The target was the glycine cleavage system H protein from Pezizomycotina.

Target sequence: MSAAAIRVFTSLRRQAKKYTEEHEWIEVAGDGKTATIGITEYAANALGDVVFVELPAADTDVAAGETIGAVESVKSASDILCPVTGKIVEANTKLEESPKVINESPEEKGWFAKIELADPTELEGLMEKEVYLAKVEEADVES

Starting minibinder: PPLSREEIAEYIREYMKQLLEERRRLGLSPSPSFFSEEELRNMKEWLKREGVEEYSPIVDRMRRLQELRRSR

Folding the sequences together gives this model.
């Protein structure tokens, strides 16, 4: 087995999720070229019962920090900001018919969009899970 | 008695499901992130007819947010 074949096998694992201060998560696929984006469980809980989502169009070029869609609940609405620069390759159209999936499985089945990364180094500025959880827990200390 | 937030959410979800099914039946785009003014008006009338008009501000919020995105 060639060294190139061995590298492909070892690089196919999904990377751990990274997080933004705006409560988005991003998970890079095993190919290192695409990633999945959604909102955190904290954000989904803060929104409450989701009734509608606005999804991005496929083949849309977006810059890091640009709004790519929205999640609307009975209580409030939240814009979804793209954590990275790239091209949207797919949106989770099941959310149009079943928006409650965001409440039920926000960080797994409730994914929002898939993006082809333009600049993977942008991931270095994002939080690891433990840092993110510490920040949201700190924000909840208020009585 | 007022509906709970979960109950009104189920009402709205069912309405949205039926709206999307009607769009498909008419051969319209199956993926409307944006609603026409007629659709938004119909949502308000539906809320009024169902006796839950206090939730009409949800429709106004939806209109405002989608118009902000279109203006970009």
């Amino acid at each position: 087995m060639s060294a190139a074949a061995i590298r492909v096998f070892t690089s196919l694992r999904r990377q751990a999720k990274k997080y933004t201060e705006e409560h988005e998560w991003i998970e890079v696929a095993g190919d290192g070229k695409t990633a999945t984006i959604g909102i955190t469980e904290y954000a989904a809980n803060a929104l409450g019962d989701v009734v509608f989502v606005e999804l991005p169009a496929a083949d849309t070029d977006v810059a890091a920090g640009e709004t790519i869609g929205a999640v609307e609940s009975v209580k409030s609405a939240s814009d979804i900001l793209c954590p990275v620069t790239g091209k949207i390759v797919e949106a989770n159209t099941k959310l149009e018919e079943s928006p409650k999936v965001i409440n039920e499985s926000p960080e797994e089945k409730g994914w929002f969009a898939k993006i082809e990364l333009a600049d993977p180094t942008e991931l270095e500025g994002l939080m690891e899970k433990e840092v993110y959880l510490a920040k949201v827990e700190e924000a909840d200390v208020e009585s | 008695p007022p509906l709970s937030r979960e109950e009104i959410a189920e009402y709205i979800r069912e309405y949205m499901k039926q709206l999307l099914e009607e769009r498909r039946r008419l051969g319209l785009s199956p993926s409307p992130s944006f609603f026409s003014e007629e659709e938004l008006r119909n949502m308000k009338e539906w809320l009024k007819r169902e006796g839950v008009e206090e939730y009409s501000p949800i429709v106004d919020r939806m209109r405002r947010l989608q118009e902000l995105r279109r203006s970009r």

Every structure and every effect on binding described here was predicted by computer, not measured.

The first mutant combined R5E, A9L, S31E and Q66L, and was expected to be a much weaker binder than its parent, the starting design. In the parent, A9 lay against target D49, loop residue S31 hydrogen-bonded to target E96, and R5 and Q66 made little contact. A glutamate at 31 might have repelled E96, but the mutant had no reliable pose in which to check.

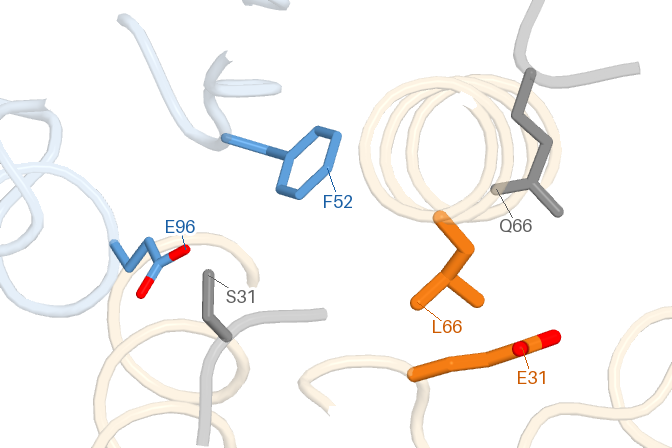
S31E and Q66L overlaid on the parent's pose near target F52 and E96, with old side chains gray, new ones orange and target residues blue. Dashes in these pictures mark polar contacts in a single prediction; some don't hold up in repeat predictions, and the text doesn't count them.

With I12D and R69L, predicted binding was far weaker. I12, in the first helix, had packed against target V51, and R69, in the third, had formed a salt bridge with target E54. The changes put a charge at a hydrophobic contact and removed one from an ion pair; either could explain the uncertain placement.

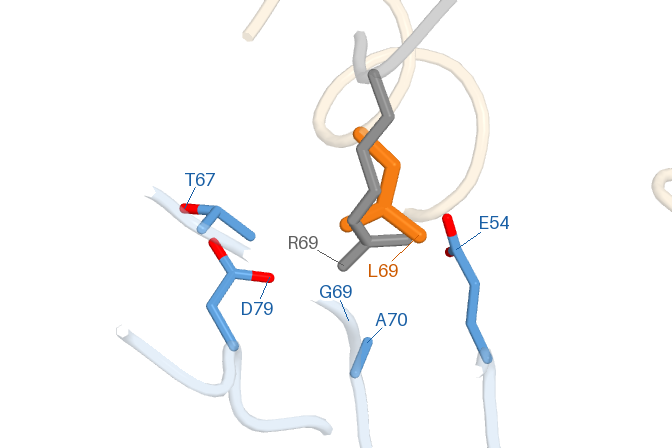
R69L overlaid on the parent's pose near target E54, T67, G69, A70 and D79.

Pairing F35I with I58N also gave much weaker predicted binding. The parent's loop residue F35 rested on target F52, and its I58 on target V74. A smaller side chain and a polar one may have covered these nonpolar groups less well, though no dependable pose emerged.

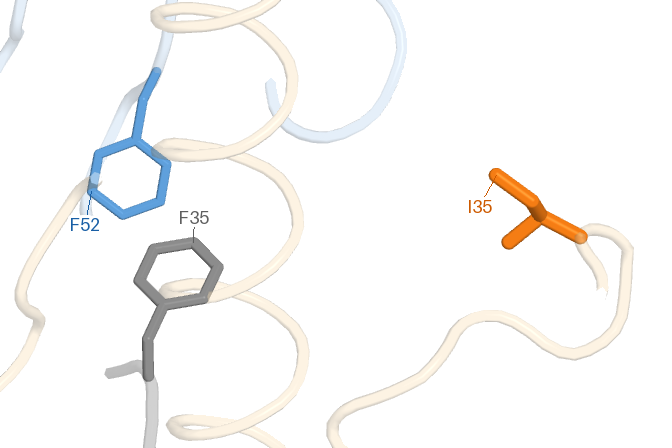
F35I overlaid on the parent's pose beside target F52.

The mutant with A9F, Q18E, L20K and R61F was expected to be a far weaker binder. In the parent's third helix, R61 formed a salt bridge with target E72, hydrogen-bonded to the backbone of S73 and S76, and lay against S76 and A77. Phenylalanine could supply none of those polar bonds, but with several changes and no trustworthy pose, the cause stayed open.

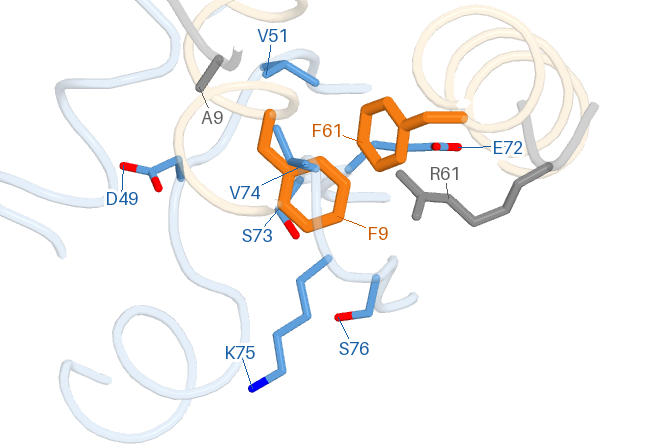
R61F and A9F overlaid on the parent's pose near target D49, V51 and E72 through S76.

For L20F with R69M, predicted binding was weaker. L20, in the first helix, had leaned on target E96, while R69 had paired with target E54. The mutant could not be placed reliably, and the missing charge at 69 was again a plausible cause.

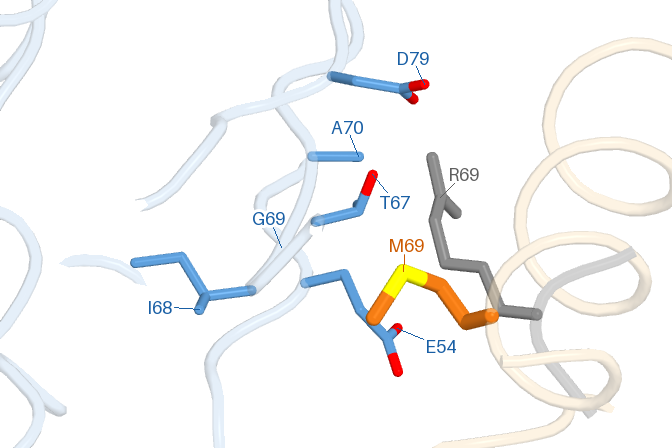
R69M near target E54, T67, A70 and D79.

Together, I8L, R13K, L20R and R61K were expected to make a much weaker binder. The parent's I8 touched target V74, and its R13 hydrogen-bonded to the backbone of target V50 while packing against V51, P99 and K100. Lysine kept the charge at 13 and 61 but lacked arginine's broad hydrogen-bonding head. That may have mattered, although the pose was uncertain and I8L or L20R could have contributed.

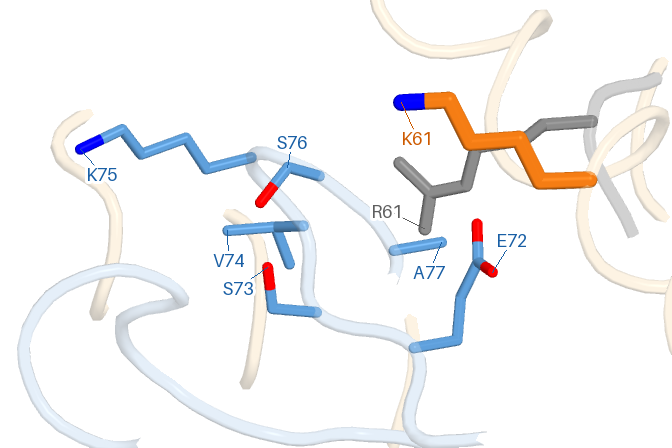
R61K beside target E72 through A77.

Predicted binding was much weaker for R13F with R61M. Both arginines had bonded to the target's backbone, which nonpolar side chains could not do, and no convincing complex was found.

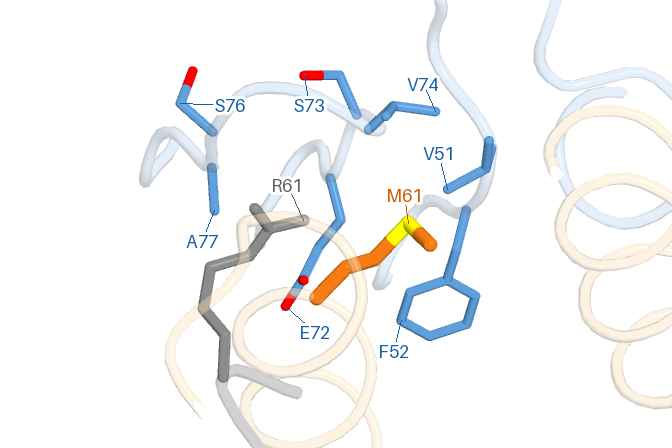
R61M overlaid on the parent's pose near target V51, F52, E72, S73 and S76.

The E6R and R61A mutant was expected to be a far weaker binder, and it too lacked a settled pose. Since E6 had only grazed target D49, the likelier cause was the loss of R61's salt bridge and backbone bonds.

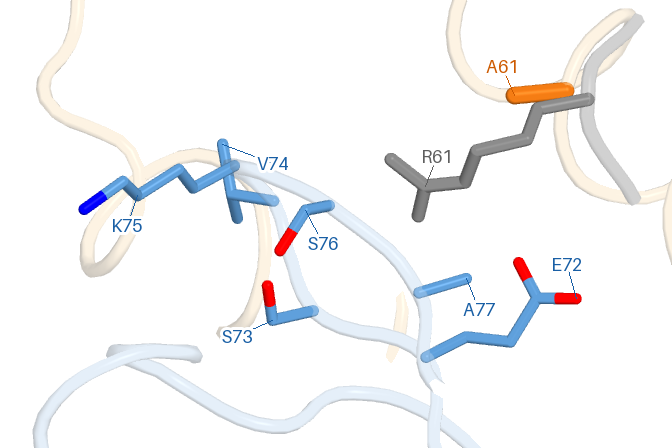
R61A overlaid on the parent's pose beside target E72 through A77.

Combining E6N, S33N, I58W and M62N left predicted binding much weaker. Of the original residues, only I58 had made substantial contact, with target V74. Tryptophan may have been too bulky there, but no reliable structure was available to show it.

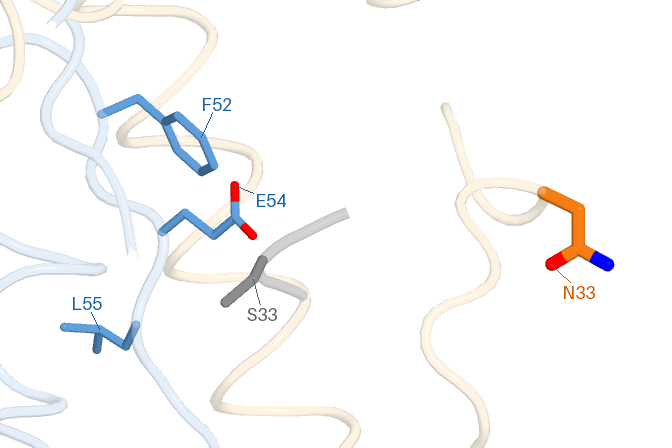
S33N overlaid on the parent's pose near target F52, E54 and L55.

The mutant with R5E and L65R was expected to be a stronger binder, and became the parent. L65, in the third helix, had only brushed target E72 and A77. R65 formed salt bridges with both E72 and D79 and packed against A70 and A77, a good match for this acidic patch. E5 packed against target D49 and V74, though it brought like charges together at D49. R65 therefore seemed the likelier source of the gain, but it was not tested alone.

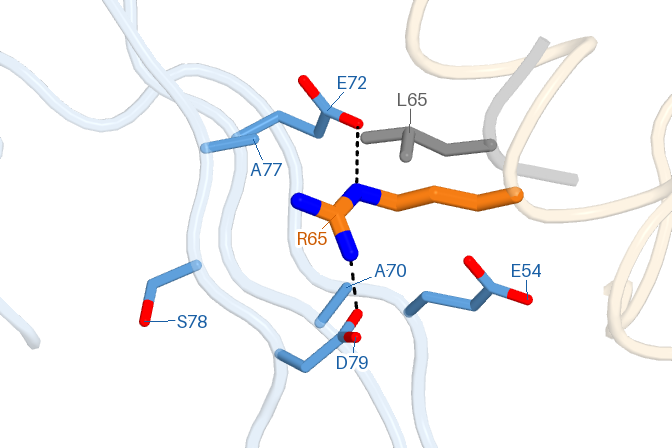
L65R near target E54, A70, E72, A77, S78 and D79.

With P57Y alone, predicted binding was stronger, and this mutant took over as parent. The proline, near the start of the third helix, had made no lasting contact. Tyrosine reached the target and hydrogen-bonded to the backbone of V74. Its length and hydroxyl group probably let it use a partner that proline could not.

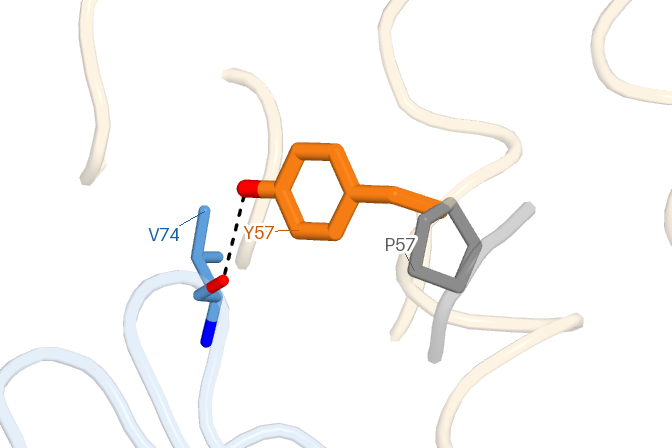
P57Y beside target V74.

E50Q with S71R left predicted binding about the same, and the parent was kept. These positions, in the second and third helices, did not engage the target before or after, which fitted the lack of effect.

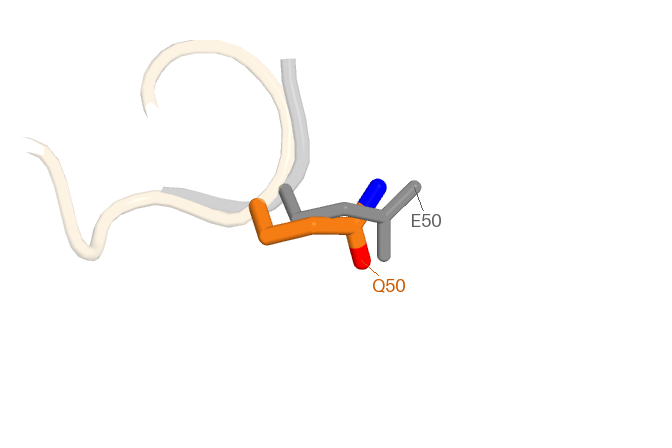
E50Q, with no target residue close enough to draw.

A mutant carrying I8S, S31M, F35M and Y57L was expected to be a much weaker binder. S8 no longer packed against target V74, L57 lost the backbone bond to it, and M35 left target F52. M31 traded the hydrogen bond with target E96 for packing against E54 and L55. Elsewhere, the binder's I58 lost V74 and its R65 lost A77, while R13 gained packing against V51 and R61 against E72. The loosened hold around V74 offered one explanation, though no change was isolated.

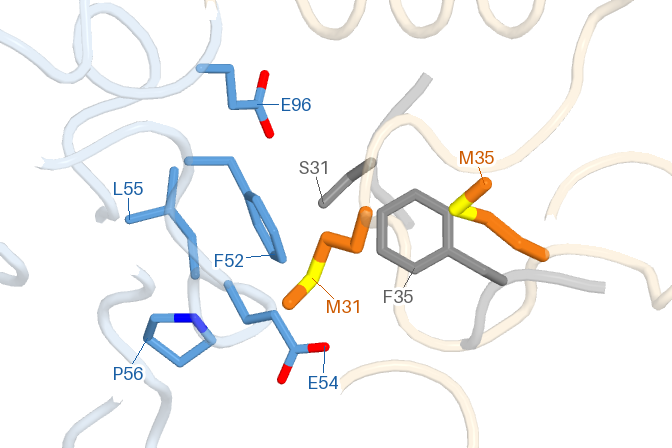
S31M and F35M near target F52, E54, L55, P56 and E96.

Predicted binding was essentially unchanged by Q18R, so the parent stayed. Neither side chain at this first-helix position made steady contact with the target, and the added charge apparently found no partner.

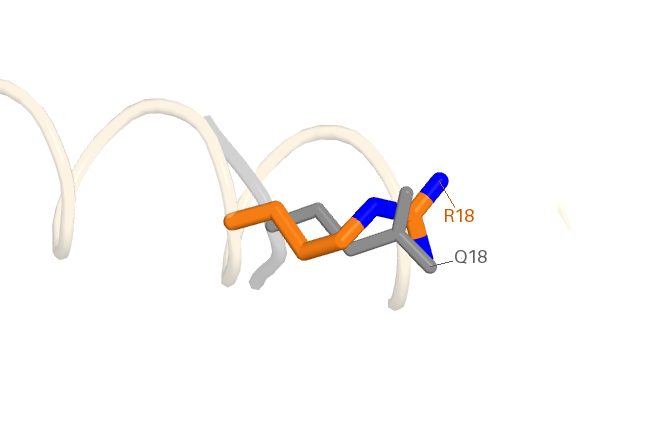
Q18R, with no target residue near enough to show.

I8V with I12G was expected to give a weaker binder. V8 still packed against target V74, but G12, having no side chain, scarcely reached target V51. New contacts from the binder's R13 to V51, L20 to F52 and S31 to the L55 backbone did not make up the difference. Glycine probably cost hydrophobic packing, and may also have loosened the helix.

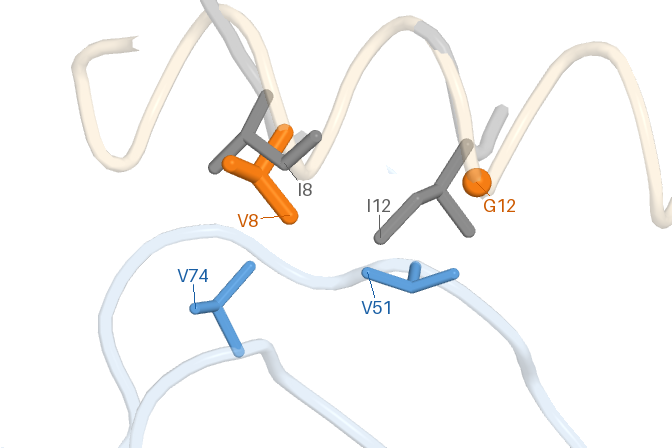
I8V and I12G beside target V51 and V74.

For R13Y on its own, predicted binding was far weaker. In this parent, R13 formed a salt bridge with target D49, hydrogen-bonded to the V50 backbone and lay against P99 and K100. Tyrosine instead bonded to the backbone of target E97 and packed along E97, S98 and P99, while the binder's E10 gained a salt bridge with K100. These new contacts apparently could not replace arginine's hold on D49 and V50.

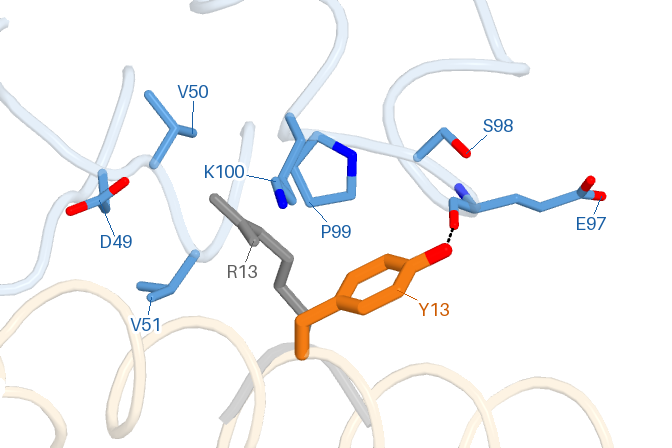
R13Y among target D49, V50, V51 and E97 through K100.

The combination of L20M, S36T, K44E and Q66R was expected to be a stronger binder, and was carried forward as the parent. M20 packed against target E96 as leucine had, and the other changed positions stayed out of contact. Around them, the binder's R24 gained a salt bridge with E96, P30 packed against that same residue, and R13 gained packing against V51. Meanwhile F35 lost target F52, and I58 lost target V74. Flexible methionine may have let the binder settle around E96, but the contacts did not reveal which change was responsible.

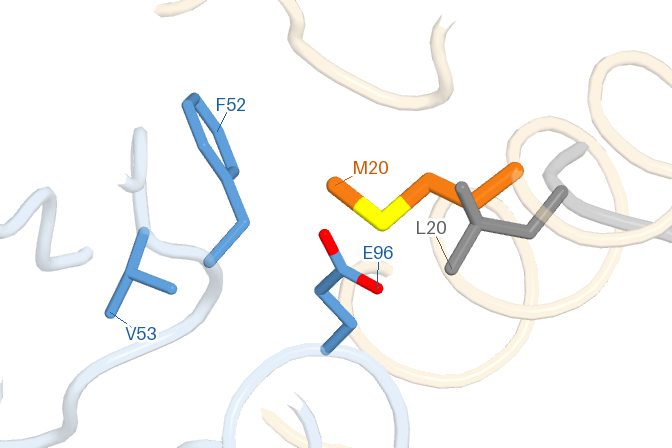
L20M near target F52, V53 and E96.

With Y15K and S56D, predicted binding was weaker, and the parent remained. Neither position held the target before or after, so the contacts did not explain the result. An effect on the binder's own fold was possible.

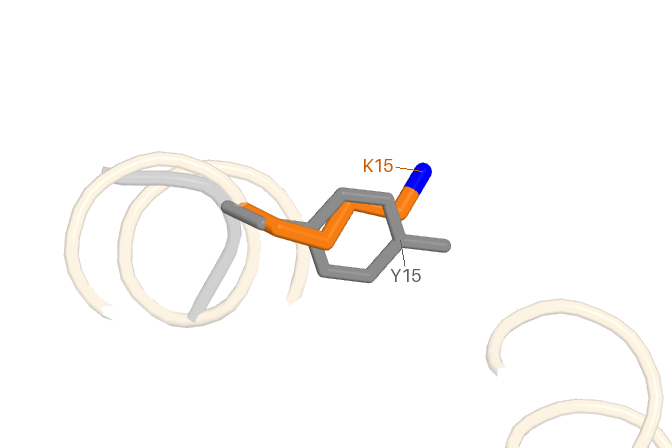
Y15K, with no target residue close enough to draw.

The best design overall carried R5E, L20M, S36T, K44E, P57Y, L65R and Q66R. It was expected to be a much stronger binder than the starting design, and its interface was modelled with confidence.

Final sequence: PPLSEEEIAEYIREYMKQLMEERRRLGLSPSPSFFTEEELRNMEEWLKREGVEEYSYIVDRMRRRRELRRSR

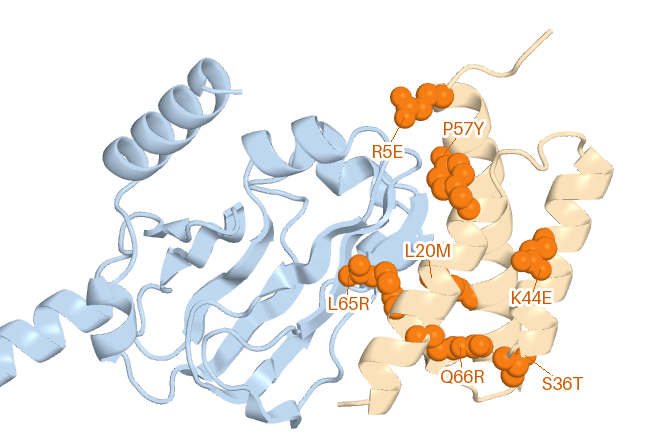
The whole final complex, with the target pale blue, the binder pale orange and side chains that differ from the start as orange spheres.

Taken together, the predictions favored a row of arginines along the binder's third helix, facing the target's acidic surface. In the best design, R61 paired with E72 and bonded to the S73 and S76 backbone, R65 bridged E72 and D79, and R69 bridged E54 and D79. On the first helix, they favored arginine at 13, bonded to the target's V50 backbone, and the best design also paired R24 with target E96. Tyrosine at 57 added a bond to the target's V74 backbone.

Around these polar anchors, the preferred design used nonpolar packing: I8 and Y55 on target V74, I12 on V51, M16, P32 and M62 on F52, and M20 and P30 on E96. The predictions argued most directly against tyrosine at 13. Every mutant that replaced R61, R69 or I12 also had weaker predicted binding, though always alongside other changes, so keeping those side chains was the safer course. Changes away from the interface were sometimes neutral, but could not be assumed harmless.